A minibinder against a YafO family toxin

Long, flexible, positively charged side chains make an awkward binding surface. This site on a type II toxin-antitoxin system YafO family toxin from Enterobacterales mixes them with exposed backbone and a few hydrophobic groups, all of which a binder has to accommodate.

Target sequence: MSFSVSLNPDSCDRYFHAFFASHPDVPQQLAEDLLRDFELYKRYRRKPDYFGRDCRYDRPESIISSEIYHIHLDLVSSVPFNGQRIQFRQVSDTALVYTRGFFNEDAYSILAVLEPAHAMASAGNNALMRTFQHYADTFRNQN

Starting binder, 65 residues in three helices: SPDEEFSYDAFADALDEAERRGYDPDDLLLEAMESEGLDSSDDTIDRYNADGPEDFFHFIRRVLA

Computed backbone of the complex, before any changes:
């Protein structure tokens, strides 16, 4: 059992790197910080202040088996999430999308950074969710 | 019901109901942690959150029962 986190090779150009290219006011160093902070969070249970609600996507229902999750990110506030202590209440419209391995639950694949996250992941955008399902299933078939 | 199965919707509803009854949800979090013998340091709060909300949800449901 070995821990790992990586950018998904199928999704990262369009859904991770493109986010940072289109948001020049977000420091590029944050892309590297996200991977390190994600490892600290999942492996060592150390939540960075700017990580918020962490939930599985459950719509459409067919996506549930693909184990796709999202973490809300507060990239804009001087005090992330107004200093709230309950992680579930730490909500924003920017999300880090990830999946975890089927055979190795400590293997993680980062699929995307979405903004506006709720609109992009809404029931009206089932095509995007099926695309993420494909990326997640490809990863989970190997991990 | 304190035995209600966990779901994110049920958890959101429990937090909202607690607020409607006049509870401070942050105080409830600290009480839930204390009930498990946990301290209230920021690192411990982070670990309690990272373990997921199910234990906290059940604590809230017992308070509201």
């Amino acid at each position: 059992m070995s821990f790992s986190v990586s950018l998904n090779p199928d999704s990262c150009d369009r859904y991770f790197h493109a986010f940072f290219a289109s948001h020049p006011d977000v420091p590029q160093q944050l892309a590297e910080d996200l991977l390190r902070d994600f490892e600290l969070y999942k492996r060592y249970r150390r939540k960075p202040d700017y990580f918020g609600r962490d939930c599985r996507y459950d719509r459409p229902e067919s996506i549930i088996s693909s184990e796709i999750y999202h973490i809300h990110l507060d990239l804009v506030s001087s005090v992330p999430f107004n200093g709230q202590r309950i992680q579930f209440r730490q909500v924003s419209d920017t999300a880090l999308v990830y999946t975890r391995g089927f055979f190795n639950e400590d293997a993680y694949s980062i699929l995307a950074v979405l903004e506006p996250a709720h609109a992009m992941a809404s029931a009206g955008n089932n095509a995007l969710m099926r695309t993420f399902q494909h990326y997640a299933d490809t990863f989970r078939n190997q991990n | 019901s304190p035995d209600e199965e966990f779901s994110y919707d049920a958890f959101a509803d429990a937090l909202d109901e607690a607020e409607r009854r006049g509870y401070d949800p942050d105080d409830l979090l600290l009480e839930a942690m204390e009930s498990e013998g946990l301290d209230s340091s920021d690192d411990t709060i982070d670990r309690y959150n990272a373990d997921g909300p199910e234990d906290f949800f059940h604590f809230i449901r017992r308070v509201l029962a």

All structures here were computed rather than measured, and each verdict on binding is a prediction drawn from the modeled interface.

The first variant swapped Y to V at position 8, P to D at 25 and D to E at 26. Binder Y8 had rested on target C55 and F88, P25 had grazed target I86 and R89, and D26 target R85 and I86. The predicted effect on binding was strongly detrimental. The new acids formed salt bridges with target R89 and R85, but valine no longer reached target C55, one possible cause.

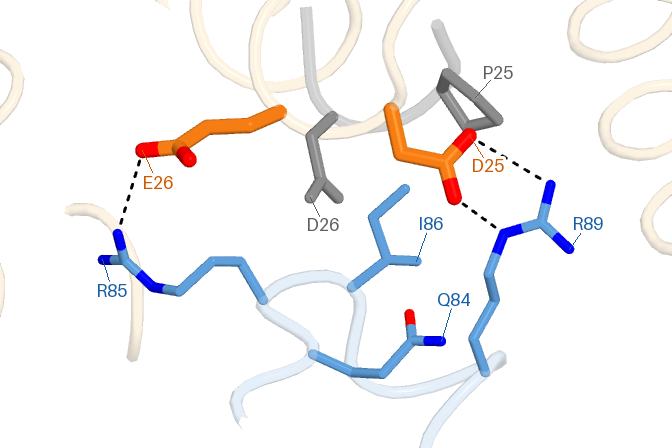
The swaps at 25 and 26 are shown near target Q84, R85, I86 and R89, with old side chains gray, new ones orange and target residues blue. The close-ups each come from a single predicted structure, whose polar contacts are dashed; some don't hold up in repeat predictions, and the text doesn't count them.

Again from the start came Y to Q at position 8, D to E at 9 and T to S at 44, where only Y8 had steady target contacts. The model predicted a gain in affinity, and this became the working design. Glutamine kept the contacts with target C55 and F88, while binder D26 and D46 gained hydrogen bonds to the backbone of target R85 and K47, respectively. The binder may have seated better, though no swap can be credited alone.

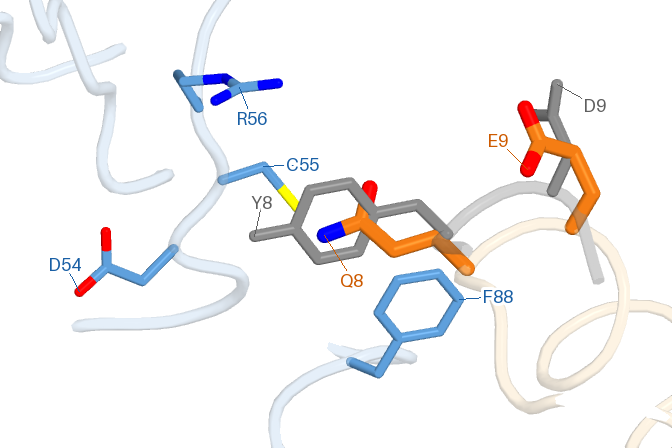
The swaps at 8 and 9 appear beside target D54, C55, R56 and F88.

P to L at position 2 changed a loop residue with no steady target contact. By the model, it likely had no effect on binding, and it was not kept. Leucine found no partner either.

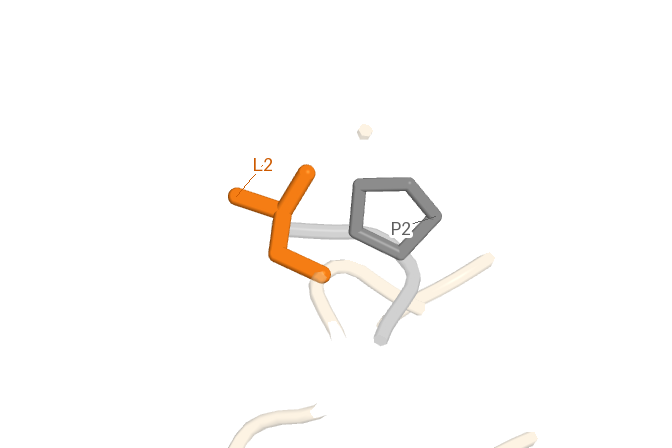
P to L at position 2 is shown with no target residue nearby.

R to S at position 47 removed an arginine lying against target R45. With serine in place, the modeled binder appeared to underperform the working design. Serine bonded to that residue's backbone, but binder D26 and D46 lost their hydrogen bonds, perhaps outweighing the local gain.

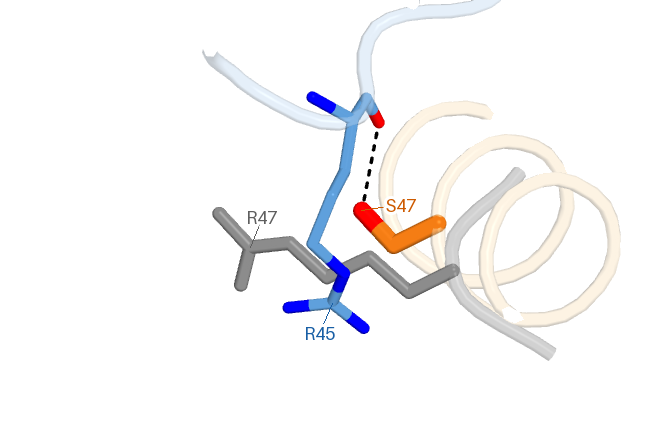
R to S at position 47 appears beside target R45.

The next variant combined Q to E at position 8, A to N at 12 and D to N at 46. Binder Q8 had touched target C55 and F88, A12 target F88, and D46 target K47. The computed effect was detrimental. Positions 8 and 46 kept their contacts, but binder N12 only brushed target R53 and F88, suggesting that a larger, polar group suited the ring less well.

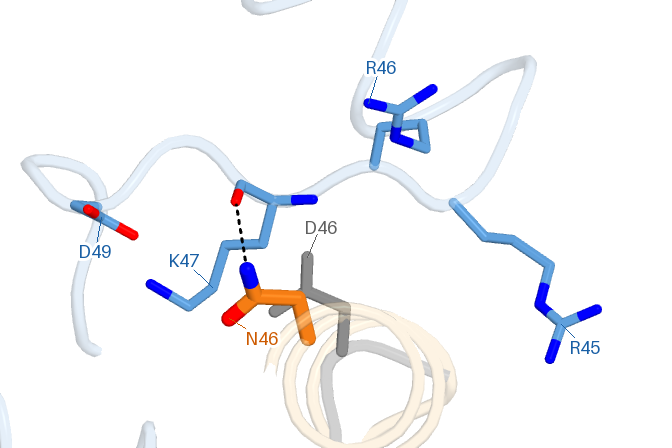
D to N at position 46 appears with target R45, R46, K47 and D49.

L to Y at position 15 came with N to S at 49 and F to W at 56. Binder L15 had lain against target I86 and R89, F56 against target I86, and N49 had hydrogen-bonded to the backbone of target R85 and Q87. A large loss in affinity was predicted, and the binder could not be placed reliably. Crowding around target I86 or serine's shorter reach could have been responsible.

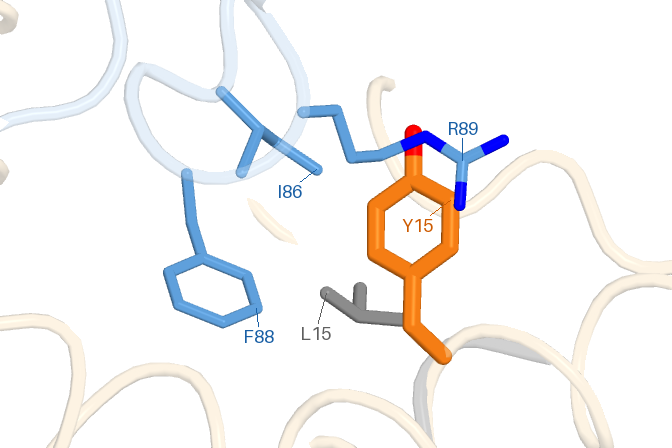
L to Y at position 15 is overlaid on the earlier pose, with target I86, F88 and R89.

L to M at position 15, D to F at 26 and D to G at 46 replaced that leucine and the aspartates bonded to target R85 and K47. By the model, they likely diminished binding greatly. Methionine touched target F88 and R89 but left I86, and both aspartate hydrogen bonds disappeared. New salt bridges elsewhere apparently could not compensate.

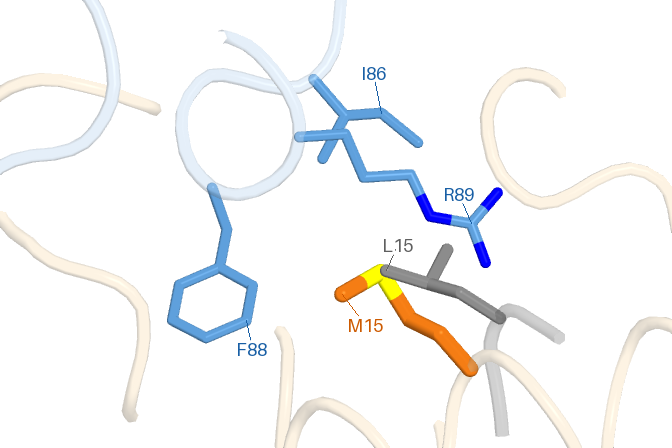
L to M at position 15 appears with target I86, F88 and R89.

L to K at position 15 changed only the leucine against target I86 and R89. The modeled binder fell far short of the working design and had no dependable placement. A positive charge probably sat badly between an isoleucine and an arginine.

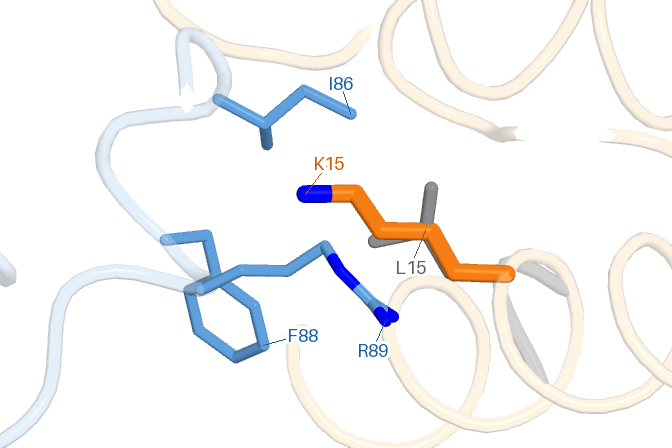
L to K at position 15 is overlaid on the earlier pose, with target I86, F88 and R89.

P to D at position 25, D to N at 26 and D to E at 46 altered residues touching target R89, R85 and K47, respectively. The predicted effect was unfavorable. Salt bridges formed with target R89 and R46, but positions 26 and 46 lost their bonds to target backbone, which may have mattered more.

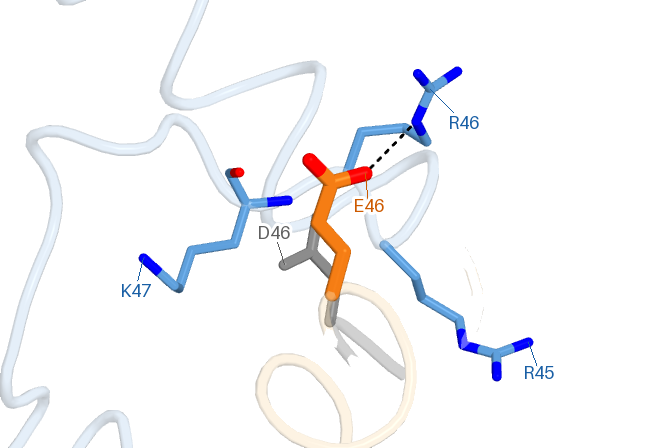
D to E at position 46 appears with target R45, R46 and K47.

L to D at position 15 put an acid where leucine had met target I86 and R89. Predicted affinity dropped steeply, and the binding geometry was uncertain. Even beside an arginine, negative charge seemed no substitute for hydrophobic contact.

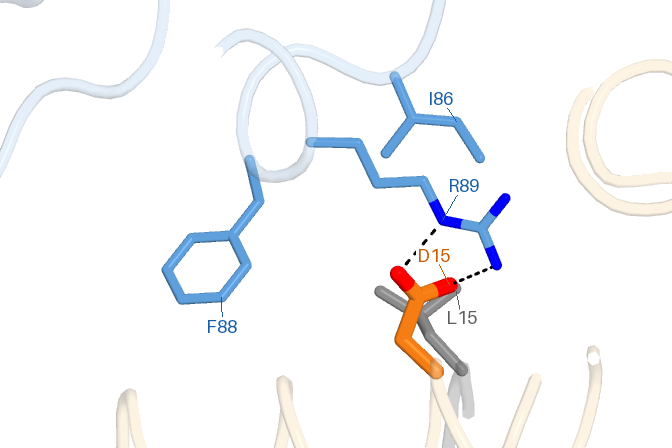
L to D at position 15 appears with target I86, F88 and R89.

F to Y at position 11 added a hydroxyl to a ring resting on target F88. By the model, this likely enhanced binding, and it joined the working design. Tyrosine touched the same residue, so the contacts do not explain the gain.

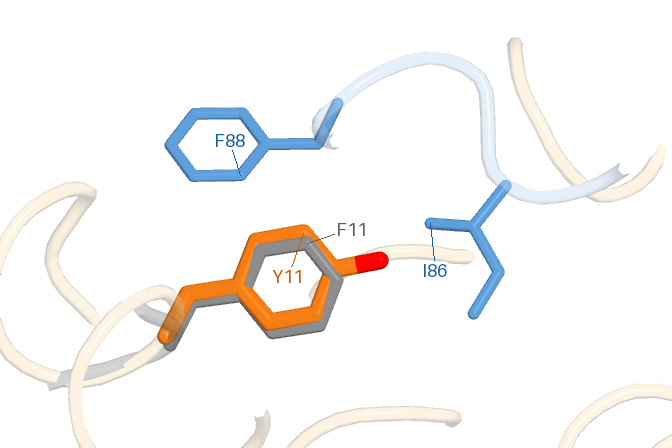
F to Y at position 11 appears beside target I86 and F88.

R to Q at position 61 changed a third-helix residue without a steady target partner. The modeled binder appeared to match the working design, which was retained. Glutamine also stayed out of the interface.

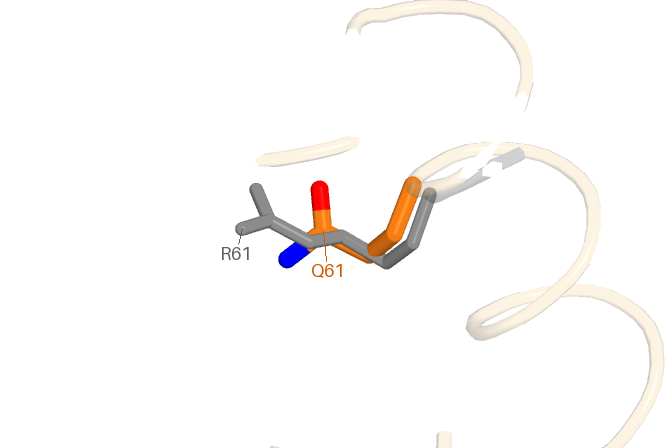
R to Q at position 61 is shown with no target residue nearby.

Y to R at position 11 accompanied D to Q at 16 and D to Y at 51. The old residues had respectively leaned on target F88, grazed target R89 and formed a salt bridge with target R45. The computed effect was severely detrimental, leaving no trustworthy complex. Removing both an aromatic contact and a charge pair was a plausible cause.

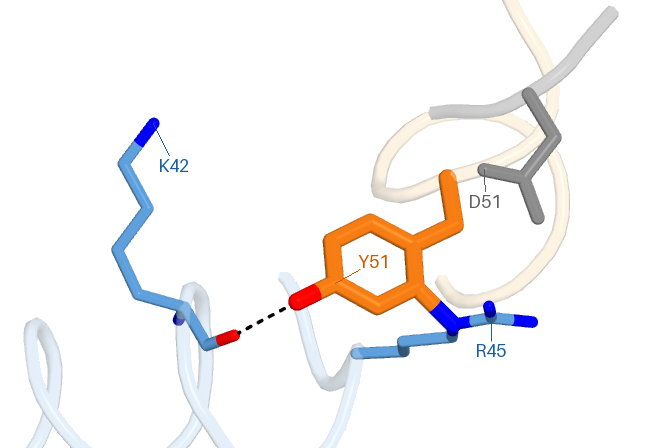
D to Y at position 51 appears with target K42 and R45.

Q to L at position 8, A to L at 12 and D to L at 26 replaced two neighbors of target F88 and a hydrogen-bond partner of target R85. Predicted affinity fell sharply, with no clear binding arrangement. Leucine's side chain cannot make that bond, and it may have been too bulky at 12.

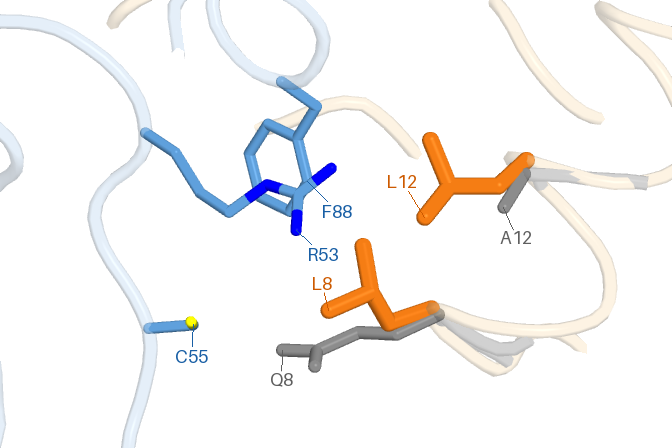
The leucine swaps at 8 and 12 appear with target R53, C55 and F88.

L to W at position 15 enlarged the side chain against target I86 and R89. By the model, this likely weakened binding greatly. Tryptophan also reached target F88, but binder Q8 lost that contact, E19 its salt bridge to target R89, and D26 its bond to target R85. The bulk probably displaced its neighbors.

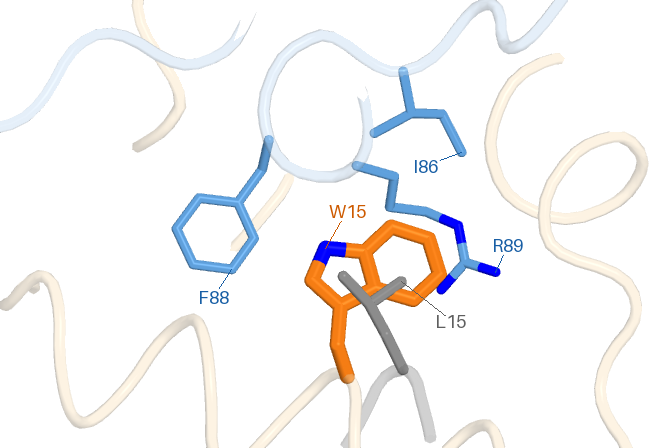
L to W at position 15 appears with target I86, F88 and R89.

H to R at position 58 changed a residue with no lasting target contact. The modeled binder appeared level with the working design, and the swap was dropped. Arginine likewise engaged nothing steadily.

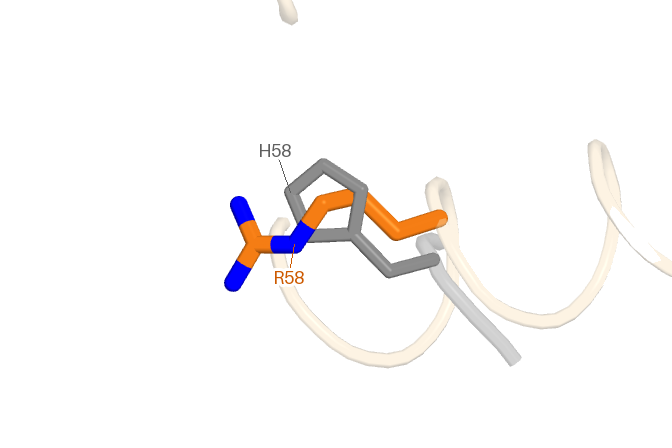
H to R at position 58 is shown with no target residue nearby.

D to N at position 46, now alone, neutralized the aspartate bonded to target K47. The predicted effect was detrimental. The hydrogen bond survived, but binder Q8 lost target F88, and L15 lost target I86 and R89. The charge may have helped position the binder against this basic loop.

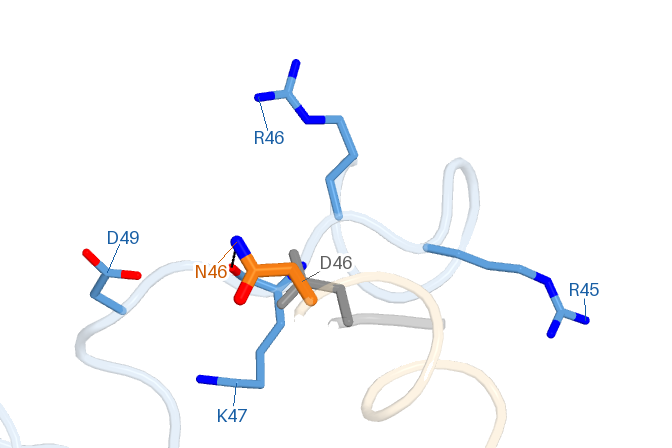
D to N at position 46 appears with target R45, R46, K47 and D49.

Y to W at position 11 came with D to N at 26 and L to W at 30. Binder Y11 had touched target F88, while D26 bonded to target R85 and L30 skimmed it. A large loss in affinity was predicted. Binder W11 kept its partner and N26 bonded to the backbone of target G83 and R85, but W30 made no steady contact. The binder shifted, parting its P25 from target R89 and its R47 from target R45, possibly because of the larger rings.

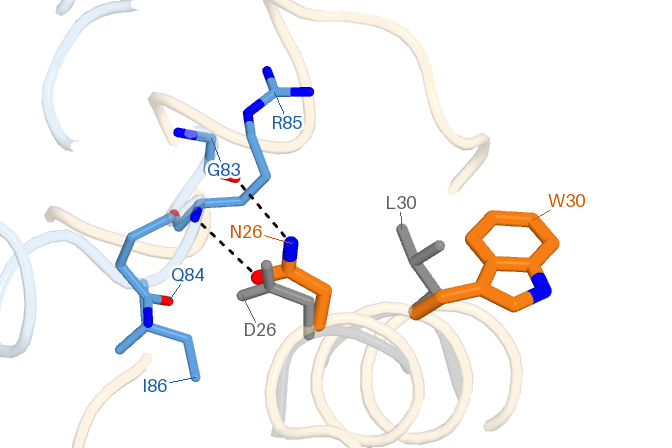
The swaps at 26 and 30 appear with target G83, Q84, R85 and I86.

The best design carried Q8, E9, Y11 and S44. It was predicted to bind far better than the start, with a confidently modeled interface.

Final sequence: SPDEEFSQEAYADALDEAERRGYDPDDLLLEAMESEGLDSSDDSIDRYNADGPEDFFHFIRRVLA

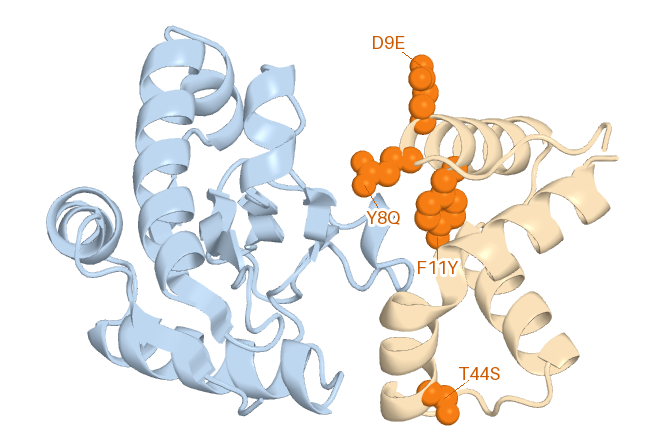
The final complex shows the target in pale blue and the binder in pale orange, with side chains changed from the start as orange spheres.

The predictions favor surrounding target F88 with binder glutamine at 8, tyrosine at 11 and a small alanine at 12. Against target I86 and R89 they strongly favor leucine at 15, with binder L29 and F56 also covering the isoleucine. They favor short polar side chains that reach target backbone, namely binder D26, D46 and N49, along with binder R47 against target R45. Binder E19 and D51 supply salt bridges to target R89 and R45.

They argue against charge or aromatic bulk at binder position 15, neutralizing position 46, and trading backbone hydrogen bonds for extra salt bridges, however basic the site looks.